Nanobody variants against a DUF4242 domain-containing protein

Target, a DUF4242 domain-containing protein from Gammaproteobacteria: MPMYVIEREVPGAHELTAEQLQEASRQSNAVRNELGSADLQWMHSYISEDKIYCVYIAKDTDIIQEHSRCLDIPISRVCRVGSVTNPTTGGA

Starting nanobody (VHH): EVQLVESGGGVVQPGRSLRLSCAASGFRISLHNMHWVRQAPGKGLEWIGNINLLGVTEYNPSLKSLVTISRDDSTNTLYLQMNSLRAEDTAIYYCARGNPYAGKGATLRKLFDSWGKGTLVTVSS

Modelled complex:
């Protein structure tokens, strides 16, 4: 299944409390179970100043859009991952 | 016990502004997706908008320029600010807590697991 990076505009995201992030994560897991967790795998998310970057492995972008609609958390951009590089890619 | 109590309704003149409040108890609104919904006389439910647990708002496109949703986490209170009120804004206004466990194709009523009793707003000259 393809990998995607999802961008979400969340003003003040870096100020979200650990409790808010924990509850958002619980709700995300519940929605994934409802939609079919085999078809939508959440790898992790990065919480920056005013943006959240979510990394998924998913069968298509439609299930990603539906997941976000169920959570009422808008998507600003969906990017299909072509390649992943790290220091070992350069022959460390 | 989860309770939602709307207040601030009443009779207002067209063109005026009104702020509705929703006092929540039994849960913390900062951890939930909170919504405003209205029902005009003889009409179905109309979704106004929401504020999610991350603080991001979303609005019904037909109402976007007229309403603002906010919350005060310290008082556990949800707000709906309405501007430039018109006769067609006459309705019972409800606050509701979102249900992230609702299945695909859920009706508007099933998208929410808790509702208030509503507050009546009458826009009349």

The site on the target combines helical residues, including Glu19 to Ala30 and Glu66 to Leu71, with loop residues such as Val10, Leu16, Asp72, Ile73 and Pro74. All three of the binder's CDR loops touch it. Numbering runs sequentially along each chain and follows no antibody scheme.

Every structure and outcome here is computed, with no measurement behind it. Each round mutates the best design so far, the incumbent, and is compared with it.

Round 1. Computed against the starting design, Asn33→Ser/Leu53→Arg is strongly negative for binding. In the incumbent, CDR1's Asn33 hydrogen-bonds to the backbone of target Leu71, and CDR2's Leu53 rests against target Glu23 and Ala24. The variant has no reliable pose. Arginine may fit poorly against that helix, but this pair alone cannot tell us which mutation is responsible.

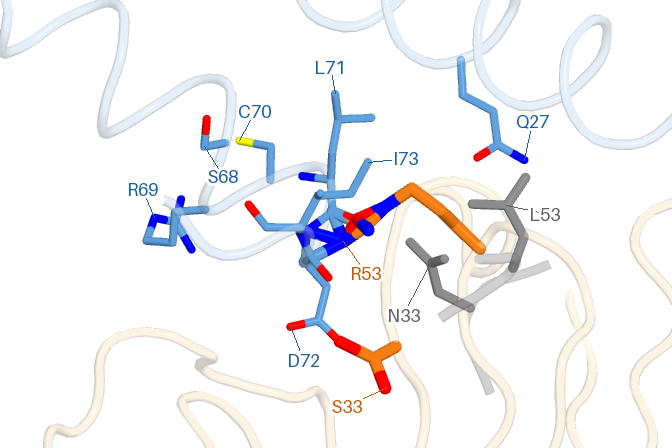
Asn33→Ser/Leu53→Arg, with old side chains gray, new ones orange, and target residues including Gln27, Leu71 and Asp72 blue. Only one of the repeated predictions is pictured each time, with dashes for its possible hydrogen bonds; the discussion ignores those that don't recur across predictions.

Round 2. As I read the prediction, Asn52→Leu is a non-event for binding. This CDR2 residue trades a hydrogen bond to the backbone of target Asp72 for packing against it. Binder Asn50 gains a hydrogen bond to Asp72 and binder Leu53 reaches target Gln20, while binder Leu54 loses target Ile73. These changes plausibly cancel, and Asn52 stays.

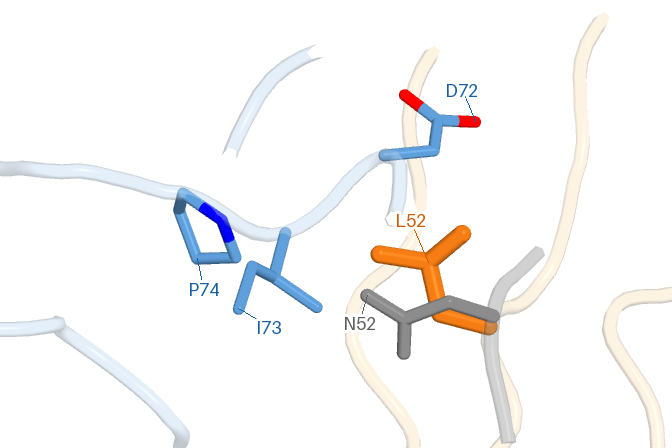
Asn52→Leu beside target Asp72, Ile73 and Pro74.

Round 3. The Leu31→Thr/Lys104→Thr variant seems, in the model, to bind less strongly than the incumbent. Leu31 in CDR1 normally lies across target Glu19, Gln20 and Glu23, while Lys104 in CDR3 touches target Glu66. The shorter threonines may not reach as far, but the variant cannot be placed with confidence and the two effects are not separated.

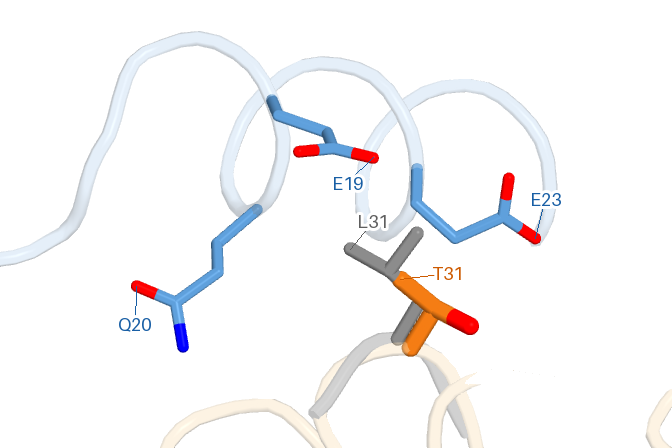
Leu31→Thr beside target Glu19, Gln20 and Glu23.

Round 4. Predicted affinity for the Leu53→Ile variant goes down. No dependable pose shows what becomes of the contacts with target Glu23 and Ala24. Isoleucine is just as large but branches closer to the backbone, so I infer that shape matters here as well as hydrophobicity.

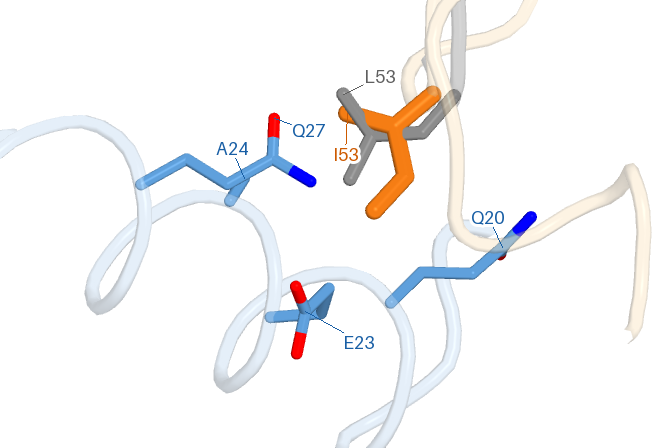
Leu53→Ile with target Gln20, Glu23, Ala24 and Gln27.

Round 5. Introducing Ser30→Tyr leaves the binder's predicted affinity about unchanged. This CDR1 serine only grazes target Gln20, whereas tyrosine lies against it and forms a hydrogen bond. That bond may simply replace one to water, with little net gain. The mutation is not kept.

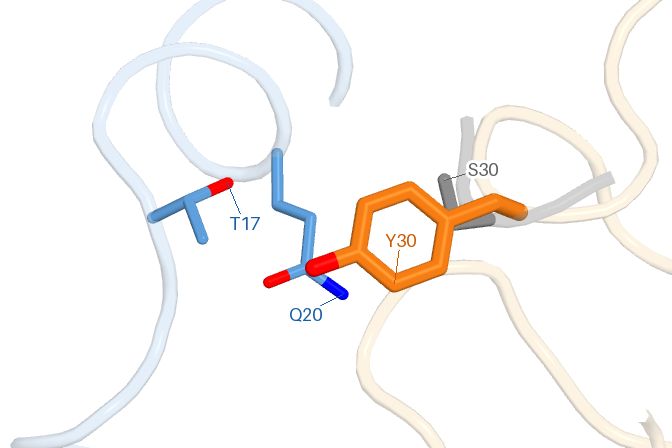
Ser30→Tyr near target Thr17 and Gln20.

Round 6. Leu54→Asp computes as strongly negative for binding against the incumbent. Leu54 in CDR2 sits in a hydrophobic patch formed by target Val10, Leu16 and Ile73. The variant's placement is uncertain, but a carboxylate there would probably lose both its water and leucine's nonpolar packing.

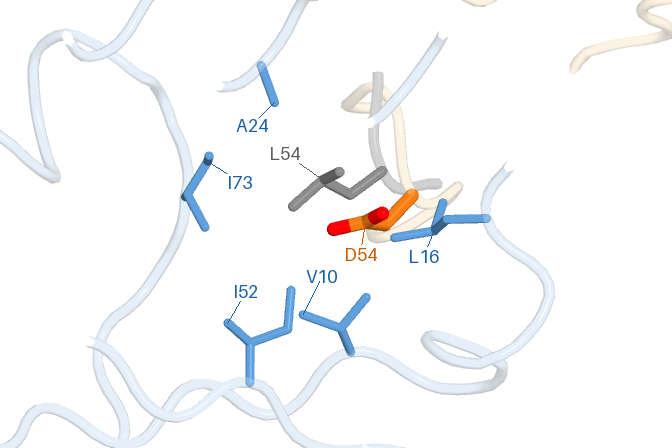
Leu54→Asp laid onto the earlier design's pose, with target Val10, Leu16, Ala24, Ile52 and Ile73.

Round 7. The way I see it, Leu53→Lys is a large predicted loss for binding. Target Glu23 might look like a partner for lysine, yet no convincing pose emerges. Leucine also covers target Ala24, so the position probably needs snug nonpolar packing more than an opposite charge. That would also fit arginine in round 1.

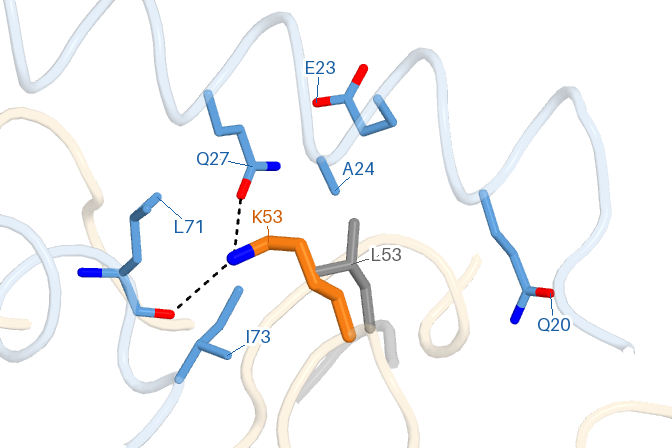
Leu53→Lys with target residues including Glu23, Ala24, Leu71 and Ile73.

Round 8. It seems from the prediction that the Leu53→Phe variant binds less strongly than the incumbent. Without a trustworthy pose, I can only suggest that the ring is too bulky beside target Glu23 and Ala24. Both hydrophobic replacements cost less than lysine, but neither matches leucine.

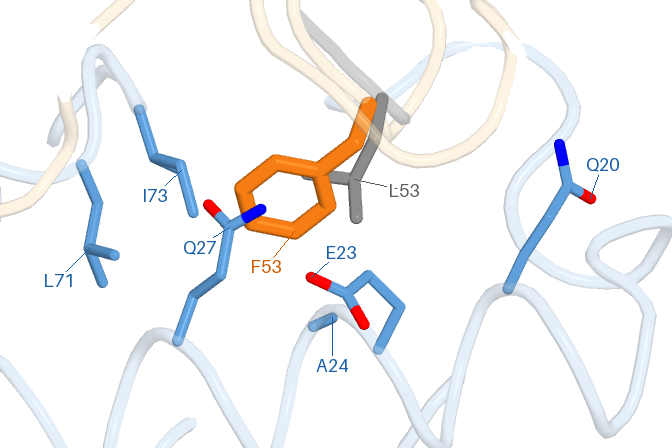
Leu53→Phe with target residues including Gln20, Glu23, Ala24 and Gln27.

Round 9. Predicted affinity for the Asn52→Glu variant drops sharply. Asparagine bonds to the backbone of target Asp72, and glutamate would bring a negative charge next to that acid. The modelled complex is too uncertain to confirm repulsion, but it would explain why neutral leucine is tolerated and glutamate is not.

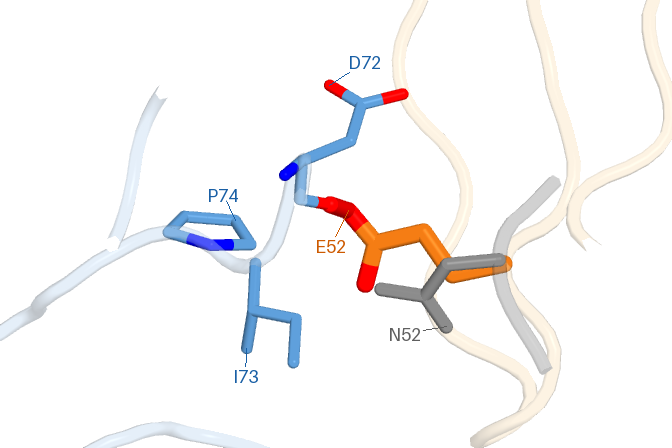
Asn52→Glu beside target Asp72, Ile73 and Pro74.

Round 10. Introducing Arg28→Leu/Leu31→Tyr decreases the expected affinity. Leucine cannot make the salt bridge from CDR1's Arg28 to target Glu19, and tyrosine may fit the Glu19 to Glu23 surface less well than Leu31 does. Either could matter, and there is no reliable pose to inspect. The starting design remains the incumbent.

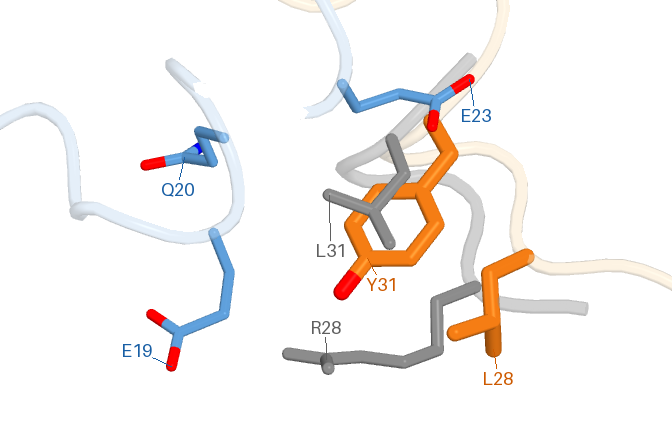
Arg28→Leu/Leu31→Tyr with target Glu19, Gln20 and Glu23.

Round 11. Computed against the incumbent, Gly98→Arg is strongly positive for binding. The CDR3 glycine has no steady target contact, while arginine forms a salt bridge with target Asp72. Binder Asn33 and Asn52 now also pack against Asp72, and binder Glu58 against target Pro74. Pairing the acid probably helps this whole target loop settle against the binder. This variant becomes the incumbent.

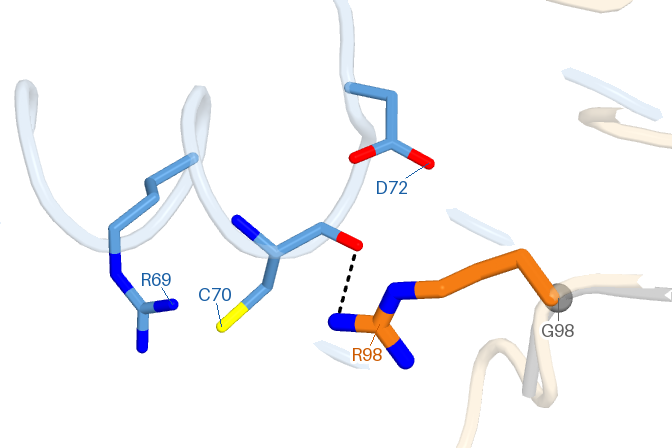
Gly98→Arg with target Arg69, Cys70 and Asp72.

Round 12. I read Asn33→Ser/Leu54→Phe as a predicted gain for binding. Ser33 keeps the hydrogen bond and packing that the incumbent's Asn33 has with target Asp72, but loses the bond to the Leu71 backbone. Phe54 retains target Val10, Leu16 and Ile73 and adds Ala24 and Ile52. Binder Leu31 gains a backbone hydrogen bond to target Gln27, and binder Arg98 meets target Cys70 while nearing the like-charged Arg69. Better filling of the hydrophobic patch is a plausible cause, though neither mutation is tested alone. Both carry forward.

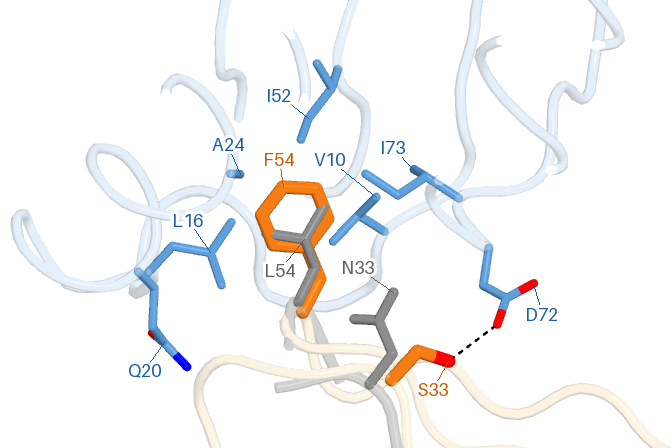
Asn33→Ser/Leu54→Phe with target residues including Val10, Leu16, Ala24, Ile52 and Asp72.

Round 13. The Arg28→Ser variant seems, in the model, to bind about as strongly as the incumbent. The salt bridge to target Glu19 disappears, and serine makes no lasting contact in its place. That charge pair apparently contributes little, which points tentatively to Leu31→Tyr as the problem in round 10. Arg28 stays.

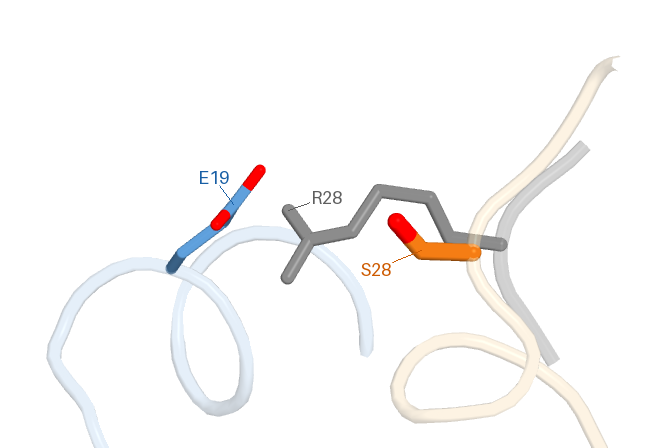
Arg28→Ser near target Glu19.

Round 14. Predicted affinity for the Leu31→Thr variant goes down. Threonine preserves the backbone hydrogen bond to target Gln27 and the packing with Glu23, but no longer touches Glu19 or Gln20. Leucine's reach along the helix appears useful even among polar neighbours, consistent with round 3, and it is retained.

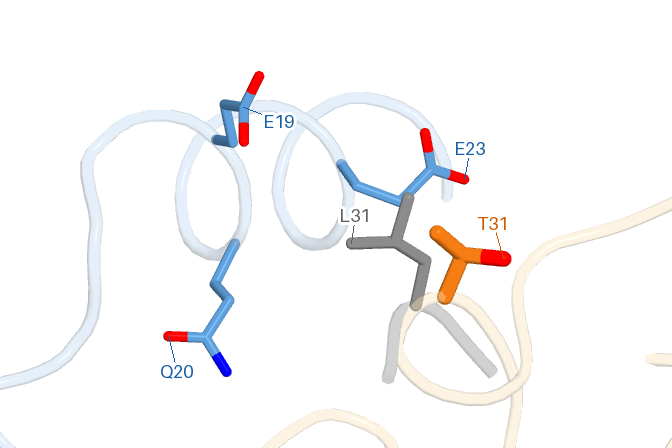
Leu31→Thr with target Glu19, Gln20 and Glu23.

Round 15. Introducing Ser33→Arg greatly decreases the modelled affinity. Where serine contacts only target Asp72, arginine salt-bridges it and hydrogen-bonds to target Gln27 and the backbones of Cys70 and Leu71. Binder Asn50 gains packing with Asp72, but binder Asn52 and Glu58 lose theirs with Asp72 and Pro74, respectively. The contacts do not explain so large a loss, although crowding near binder Arg98 is possible. Ser33 stays.

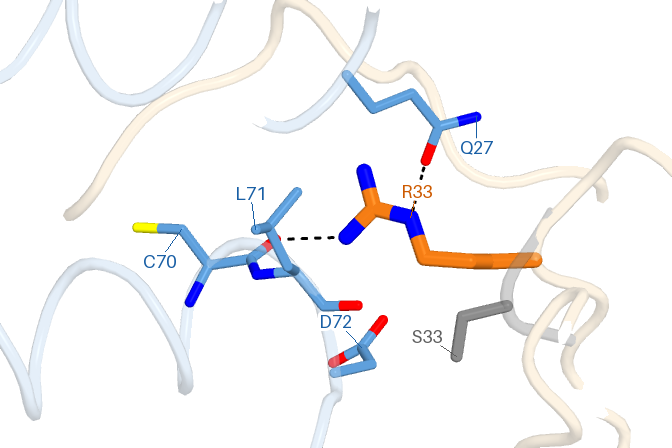
Ser33→Arg with target Gln27, Cys70, Leu71 and Asp72.

Round 16. Tyr101→Leu computes as positive for binding against the incumbent. Both side chains at this CDR3 position rest on target Ala30 and Val31, so the contacts alone give no reason. Leucine may simply suit that small nonpolar surface better. The mutation is kept.

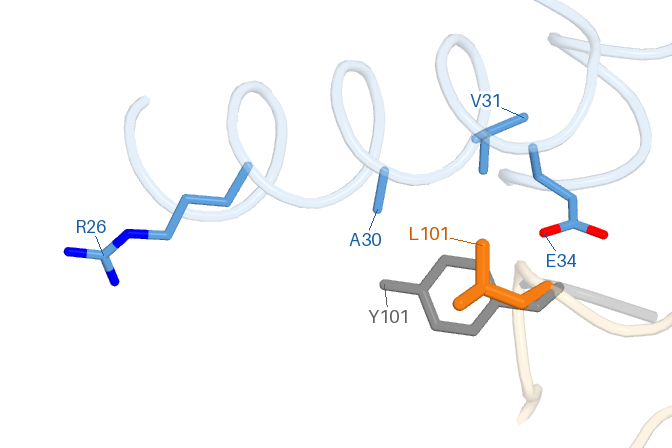
Tyr101→Leu with target Arg26, Ala30, Val31 and Glu34.

The best design overall carries Asn33→Ser/Leu54→Phe/Gly98→Arg/Tyr101→Leu. It ranks far above the start in predicted binding, and its interface is modelled with confidence.

Final sequence: EVQLVESGGGVVQPGRSLRLSCAASGFRISLHSMHWVRQAPGKGLEWIGNINLFGVTEYNPSLKSLVTISRDDSTNTLYLQMNSLRAEDTAIYYCARRNPLAGKGATLRKLFDSWGKGTLVTVSS

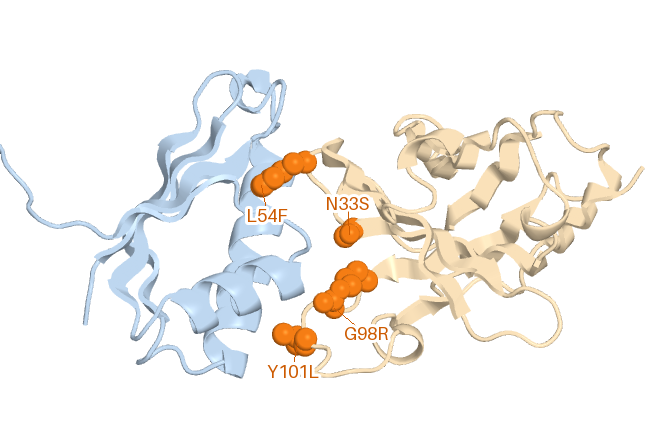
The whole final complex, with the target pale blue, the binder pale orange, and side chains that differ from the start as orange spheres.

For this target, the predictions favor well-fitted hydrophobic packing alongside a polar network around target Asp72. In the binder, Arg98 supplies the salt bridge to that acid, while Ser33, His35 and Asn52 supply hydrogen bonds. A small polar residue suits position 33, and a neutral one suits 52.

On the nonpolar side, they favor a large hydrophobe at binder position 54, with phenylalanine in the best design, facing target Val10, Leu16, Ala24, Ile52 and Ile73. Leucine is the best of the residues tried at binder positions 31, 53 and 101, all against helical target surface. Binder Val56 and Pro100 also make contact but are never varied, and Lys104 is never varied alone.

The predictions argue against acids at binder positions 52 and 54, arginine at 33, threonine at 31, and positive charge or a different hydrophobic shape at 53. Polar contacts from positions 28 and 30 make little computed difference, so an added bond does not by itself make a better design.